# Shaping a minibinder against an ASCH domain

The target was an ASCH domain-containing protein from Bacillota: MDVKTYWEKFTNEFPEYKNKAYTSWAFGVDSDHLVQLVKDGTKTATTSALTMYRLDDEPMPETGDVSIILESNDEPVCIIENIAVYQKPFKEIDEDFAFKEGEGDRSLSYWRQAHIAFFEPYYADYDISFNEDEIMVCEEFKCIYQ

The starting binder was a 65-residue minibinder: MLKIRPGKKEKLIRYLERLYDRILEKLASLLSSSSSSAEREVLIQFYGKQADFVAASIKRALANQ

Here is the predicted structure of the unmutated complex.
């Protein structure tokens, strides 16, 4: 099913979203696993870096944003709606947020290791260093359709 | 985390390959270290799992082009 047809199916069931703007995208690493975590309620948050948005010249996420989440084959799987978006230094991310992001054992220790492993090579490609003062862009969301 | 829009699979695959290479470099450094510690062993296990994870992601992305 393509994205346009999936959106029409959703908005026929939930007409309040008929005129809502949306985007579609997949999680970049382990997309099929991460979207399954969203569908089962384990994953209710995601993290990016402010620097990544600036380097890629992408619009910042906002509360109320609606996204169709794709699997690695570009098939739509679910729809999420952002319920909070905020910025926080990497070192200030806490156990509650790590649990909401839902990855690995959902611990802060795992969260920190996984995100350092992700950000360091990303930053290195631009000749910049990652450090714990880097500003994270935190999105909390709910799955509104699957 | 990286958000990948439709039609950006080539960029994703290239990033994952670079990430895989850097994870392998980190593992090689940890394994060749003369120092042995509980922290070192935890990091070896972590990066080993990450390497398997990224390799599977590359395979999946290539199969779905």
């Amino acid at each position: 099913m393509d994205v346009k047809t999936y959106w029409e199916k959703f908005t026929n069931e939930f007409p309040e979203y008929k005129n809502k703007a949306y985007t579609s995208w997949a999680f970049g690493v382990d997309s099929d696993h991460l979207v399954q975590l969203v569908k089962d309620g384990t994953k209710t948050a995601t993290t990016s870096a402010l620097t990544m948005y600036r380097l890629d010249d992408e619009p910042m996420p906002e509360t109320g944003d609606v996204s169709i989440i794709l699997e690695s084959n570009d098939e739509p799987v679910c729809i999420i709606e952002n319920i909070a978006v905020y910025q926080k230094p990497f070192k200030e991310i806490d156990e509650d947020f790590a649990f909401k992001e839902g990855e690995g054992d959902r611990s802060l220790s795992y969260w920190r290791q996984a995100h350092i492993a992700f950000f360091e090579p990303y930053y290195a490609d631009y000749d910049i260093s990652f450090n714990e003062d880097e500003i994270m862009v935190c999105e909390e969301f709910k799955c509104i359709y699957q | 985390m990286l958000k990948i829009r439709p039609g950006k699979k080539e960029k994703l695959i290239r990033y994952l390959e670079r990430l895989y290479d850097r994870i392998l470099e980190k593992l090689a450094s940890l394994l060749s270290s003369s120092s042995s510690s509980a922290e070192r062993e935890v990091l070896i296990q972590f990066y080993g799992k990450q390497a398997d994870f990224v390799a599977a992601s590359i395979k999946r992305a290539l199969a779905n082009q």

The site on the target combined strand and loop residues from Thr23 to Asp30, a strand around Thr47, a loop at Ser72 to Asp74, and a helical surface from Tyr110 to Tyr126. The binder met it with an N-terminal loop and two helices. All structures and binding outcomes here came from computation, not experiment. Each design was made from the incumbent, the best design so far, and compared with it.

## The N-terminal loop and helix 2

The first replacement was Lys3 to Arg, in the binder's N-terminal loop. The lysine lay against target Trp25 and formed a salt bridge with Glu139. It would seem from the prediction that arginine left affinity where it was. It kept both interactions, as another long, positive side chain might, and the starting design remained the incumbent.

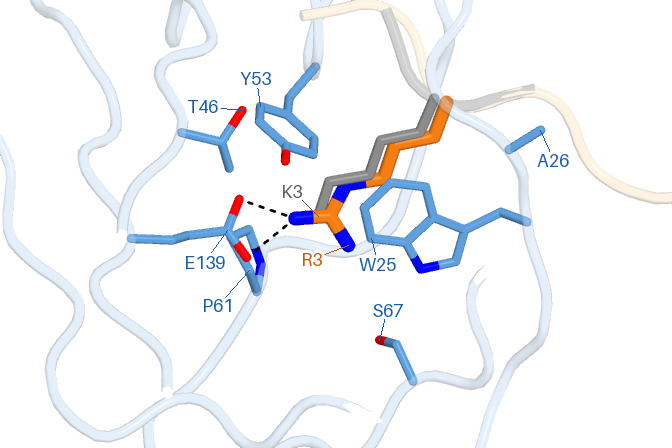
Lys3 to Arg near target Trp25 and Glu139, with the old side chain in gray, the new one in orange and target residues in blue. The close-ups each come from a single predicted structure, whose polar contacts are dashed; a bond that most other predictions lack is treated as absent in the text.

Next door came Leu2 to Tyr. The leucine rested on target Phe118 and made a backbone hydrogen bond with Gly28. The replacement had no predicted effect on binding and was set aside. Tyrosine preserved those contacts and reached target Met52, so there was apparently room for a ring but little reward for it.

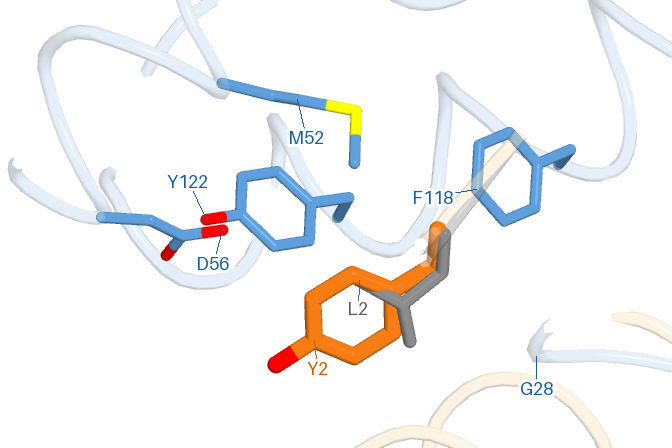
Leu2 to Tyr among target Gly28, Met52 and Phe118.

In helix 2, Phe46 to Leu changed a residue lying across target Tyr110, Gln113 and Ala114. With leucine, predicted binding held steady, and Phe46 stayed. The smaller side chain lost Ala114, but binder Leu43 and Tyr47 picked up target Gln113 and Ala117, perhaps compensating.

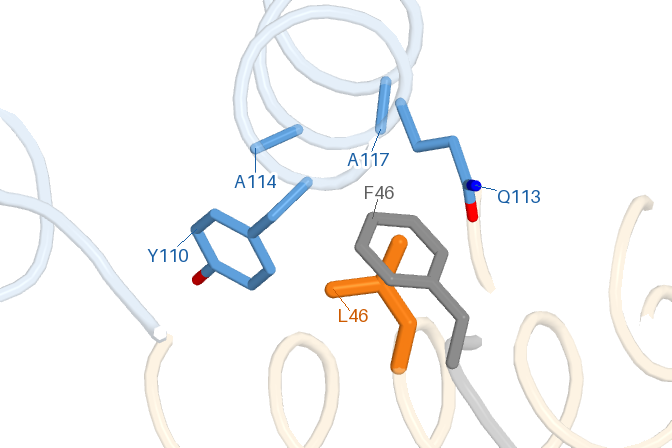
Phe46 to Leu beside target Tyr110, Gln113 and Ala114.

Another design paired Arg5 to Lys, in the N-terminal loop, with Asn64 to Leu, at the end of helix 2. The arginine formed a salt bridge with target Glu58, and the asparagine touched Asn73. Swapping in both gave a design expected to bind just like the incumbent, so neither was kept. Both contacts survived, which probably explained the tie.

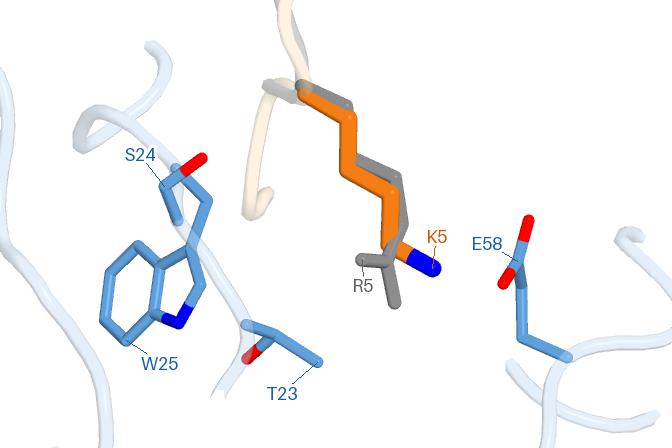
Arg5 to Lys near target Trp25 and Glu58.

Ser57 to Asn altered a helix 2 residue that only grazed target Val29 and Asp30. For this replacement, the model expected binding to hold. Asparagine also brushed target Ser31 but found no firm partner. Elsewhere, binder Lys3 gained a hydrogen bond to target Tyr53 and binder Arg22 a salt bridge with Glu120, without evident benefit. The serine stayed.

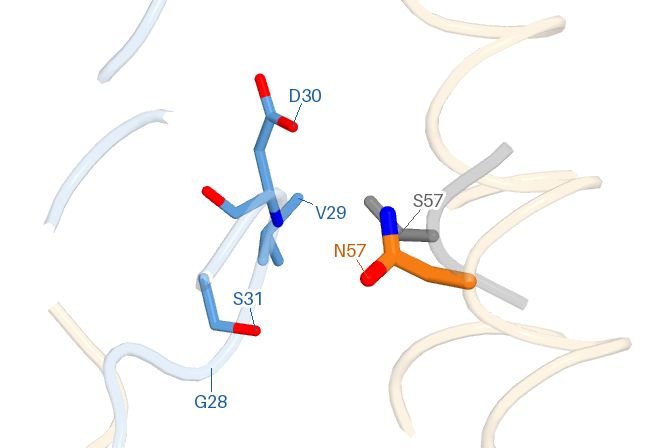
Ser57 to Asn beside target Val29, Asp30 and Ser31.

## Along the target's helical surface and loops

The next design combined Ile4 to Ser, in the N-terminal loop, with Arg22 to Tyr, in helix 1. The isoleucine made a backbone hydrogen bond with target Ala26, and the arginine leaned on Pro121. Against the incumbent, the pair won by a wide margin in predicted binding, and both were carried forward.

Ser4 kept the backbone bond and settled against Ala26. Tyr22 spread over target Ala117, Glu120 and Pro121 and hydrogen-bonded to Glu120, while binder Arg14 gained a salt bridge with Asp125. A ring with a polar tip plausibly suited this mixed surface, but neither replacement was tested alone, so the credit could not be divided.

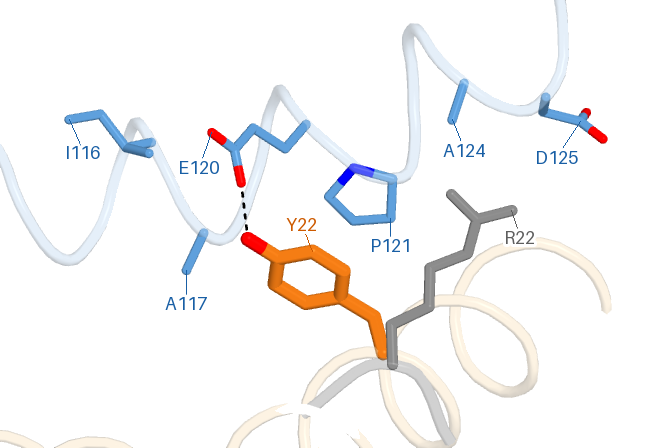
Arg22 to Tyr over target Ala117, Glu120 and Pro121.

One helical turn away came Leu19 to Phe. The leucine made only glancing contact with target Val29, Ala117 and Pro121. It would seem that phenylalanine left modelled affinity higher, and this design became the incumbent. The ring packed against target Ala117, Phe118 and Pro121, probably filling nonpolar space that leucine had barely reached.

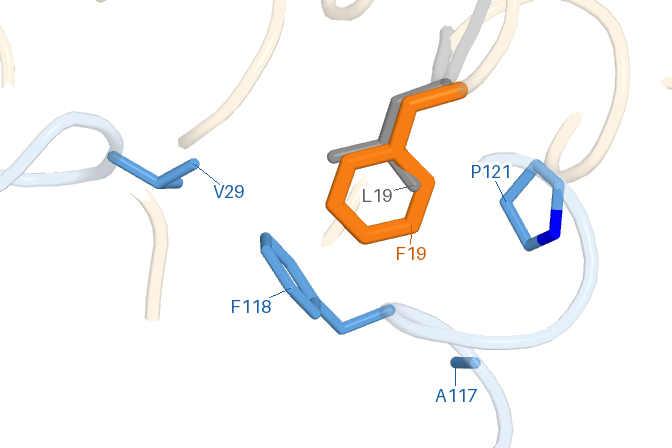
Leu19 to Phe among target Val29, Ala117, Phe118 and Pro121.

In helix 2, Arg60 to Lys changed a residue resting on target Ser72. The replacement improved predicted binding and was kept. Lysine retained Ser72 and added a salt bridge with target Asp32. Since both side chains were positive, the gain likely came from where the charge could sit.

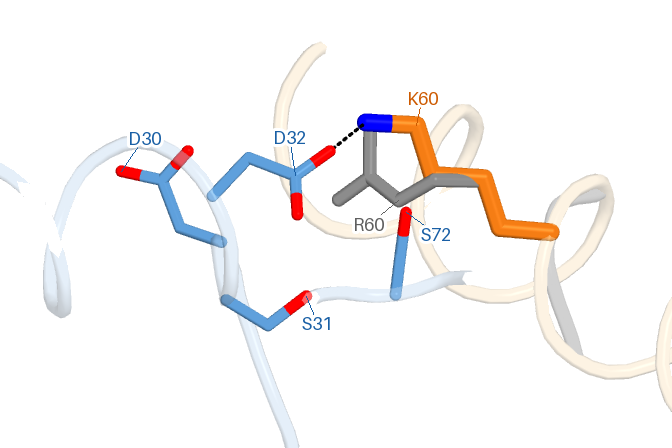
Arg60 to Lys near target Asp32 and Ser72.

Leu2 to Tyr was then tried on this new background, where the leucine touched target Tyr122 as well as Phe118 and Gly28. With tyrosine, computed binding again held steady, and Leu2 remained. The ring had the same partners. Binder Met1 lost its packing on target Trp25 and Thr46 but gained a backbone hydrogen bond to Ser48, and binder Phe19 reached Val29, so gains and losses may have cancelled.

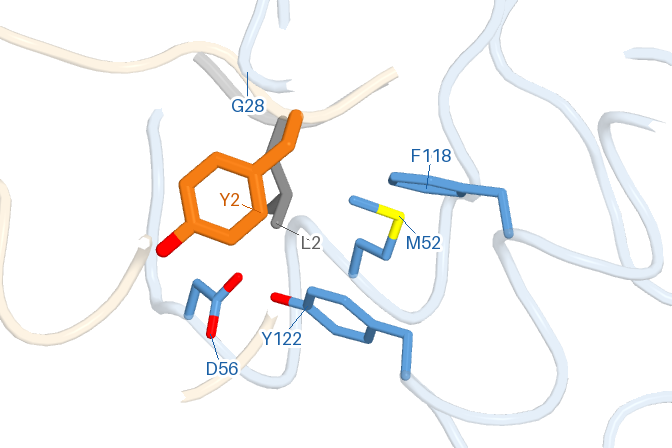
Leu2 to Tyr beside target Gly28, Phe118 and Tyr122.

## The middle of helix 2 and its neighbor

Ala51 to Ser changed a helix 2 position with no lasting target contact. Swapping in serine gave a design predicted to bind like the incumbent, and it was not kept. The added hydroxyl found no partner on the target, presumably being too distant.

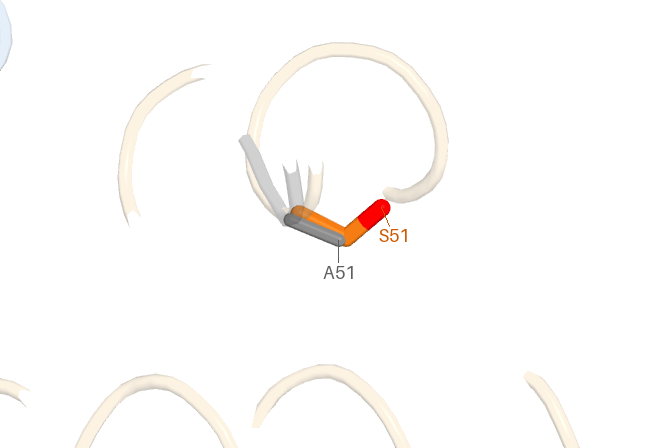
Ala51 to Ser, with no target residue close enough to be drawn.

Tyr22 to Gln and Phe46 to Tyr came together, one in each helix. Tyr22 covered target Ala117, Glu120 and Pro121, while Phe46 covered Tyr110, Gln113, Ala114 and Ala117. For this pair, the model expected binding to fall sharply, and both were discarded.

Gln22 still hydrogen-bonded to Glu120 and touched Pro121, but lost Ala117. Tyr46 lost both alanines, and binder Phe19 came away from target Phe118. The likely cost was poorer nonpolar packing on the target's helical surface, which the surviving hydrogen bond could not offset. Either replacement, or both, could have been responsible.

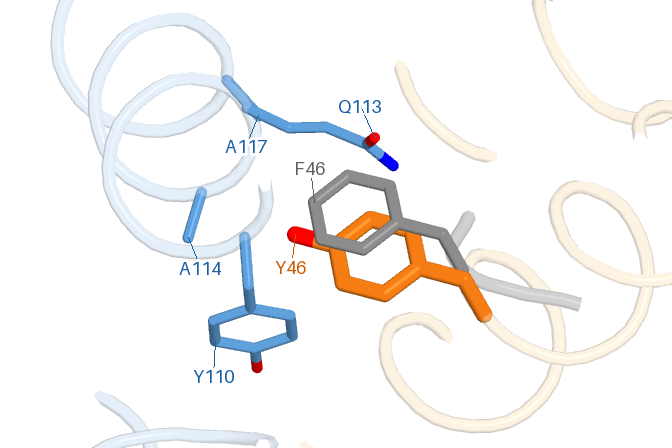
Phe46 to Tyr beside target Tyr110, Gln113, Ala114 and Ala117.

Further along helix 2, Phe53 to Ile replaced a ring that lay against target Asp30. Against the incumbent, isoleucine won on predicted binding and was carried forward. It touched the same aspartate, so the contacts did not explain the gain. A more compact side chain may simply have fitted better beside this target loop.

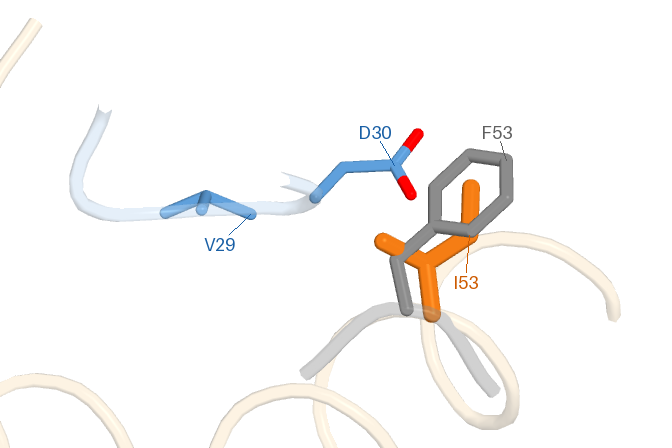
Phe53 to Ile near target Val29 and Asp30.

## The connecting loop and helix 1

Ser34 to Gly lay in the loop joining the binder's helices, where the serine had no stable contact with the target. It would seem that glycine left predicted affinity where it was. It made no contact either, and any added flexibility appeared not to matter. The incumbent stood.

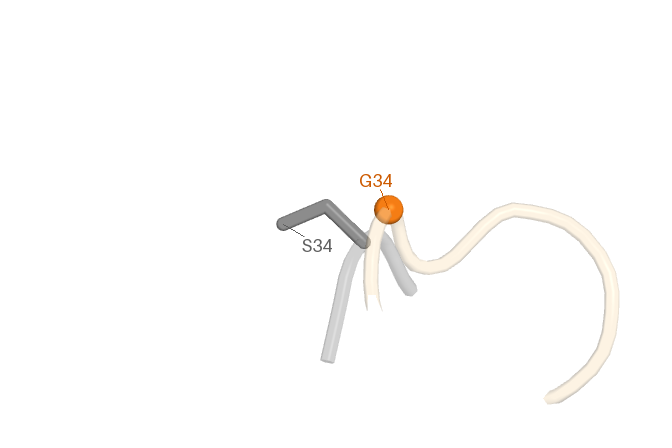
Ser34 to Gly, with no target residue near enough to show.

Ser29 to Glu changed a residue late in helix 1, also clear of the target. The replacement had no effect on computed binding and was dropped. Glutamate remained out of contact, probably too far away for its charge to count.

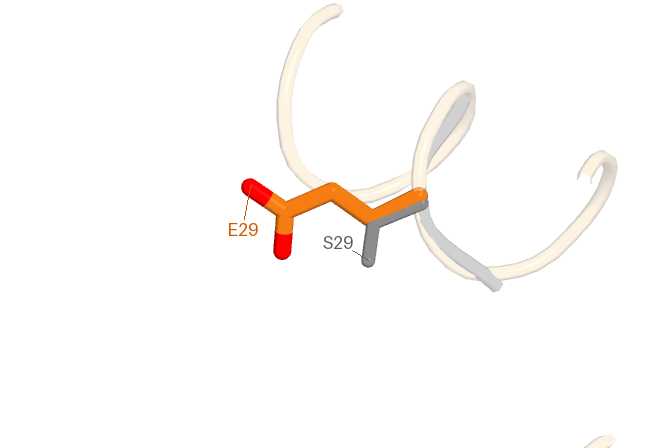
Ser29 to Glu, with no target residue in drawing range.

Back in the connecting loop, Ser36 to Asp replaced another serine without a target partner. With aspartate, modelled binding held steady, and Ser36 stayed. The new side chain likewise engaged nothing on the target, consistent with a loop lying outside the interface.

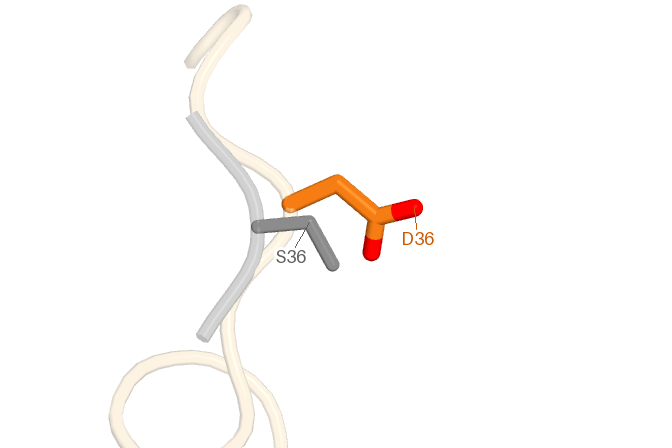
Ser36 to Asp, with no target residue close by.

Leu12 to Pro, early in helix 1, replaced a side chain that rested on target Gly28. Swapping in proline gave a design expected to bind much like the incumbent, so Leu12 was retained. Proline lost that contact, and binder Leu2 lost target Tyr122, but binder Leu16 reached Val29 and binder Asn64 packed against Ser72. These shifts may have balanced out, although proline generally strains a helix.

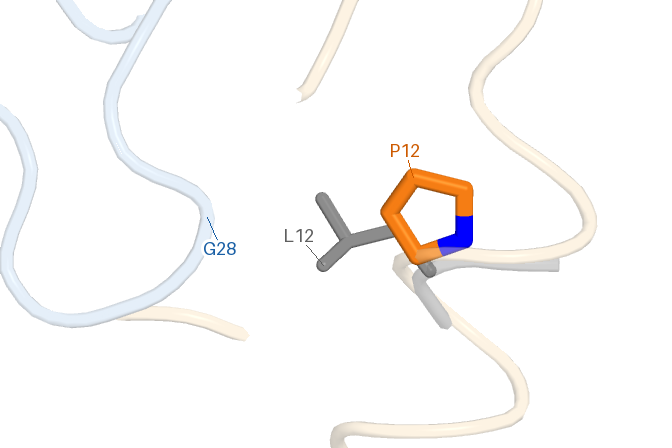
Leu12 to Pro beside target Gly28.

## The whole interface

The best design overall carried Ile4 to Ser, Leu19 to Phe, Arg22 to Tyr, Phe53 to Ile and Arg60 to Lys. It was predicted to bind far better than the starting design, with a confidently modelled interface.

Its sequence was: MLKSRPGKKEKLIRYLERFYDYILEKLASLLSSSSSSAEREVLIQFYGKQADIVAASIKKALANQ

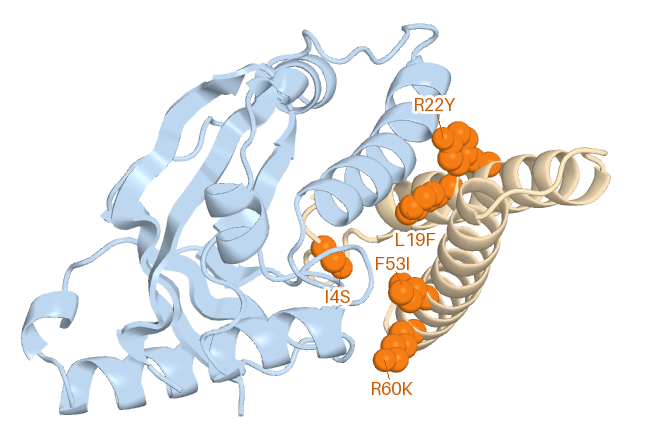
The final complex, with the target in pale blue, the binder in pale orange and the side chains that differ from the start as orange spheres.

The predictions favored broad nonpolar coverage of the target's helical surface around Ala117, Phe118 and Pro121. Binder Tyr15, Phe19, Tyr22 and Phe46 supplied it, with phenylalanine preferred to leucine at position 19 and the tyrosine at 22 also hydrogen-bonding to target Glu120. Leucine was tolerated at position 46 in the starting design. The combination to avoid was glutamine at 22 with tyrosine at 46.

The binder's N-terminal loop held on through backbone hydrogen bonds from Met1, Leu2 and Ser4 to target Thr47, Gly28 and Ala26. Position 2 accepted either leucine or tyrosine, and the small serine at 4 was favored in company with Tyr22. Beside target Asp30, the predictions preferred isoleucine to phenylalanine at binder position 53.

Around this core, positive side chains met the target's acids: binder Lys9 with Asp74, Lys11 with Asp56, Arg18 with Asp125 and Lys60 with Asp32. Of these, only position 60 was varied, and there the predictions favored lysine over arginine. They offered no reward for the replacements at binder positions 29, 34, 36 and 51, which lay out of the target's reach.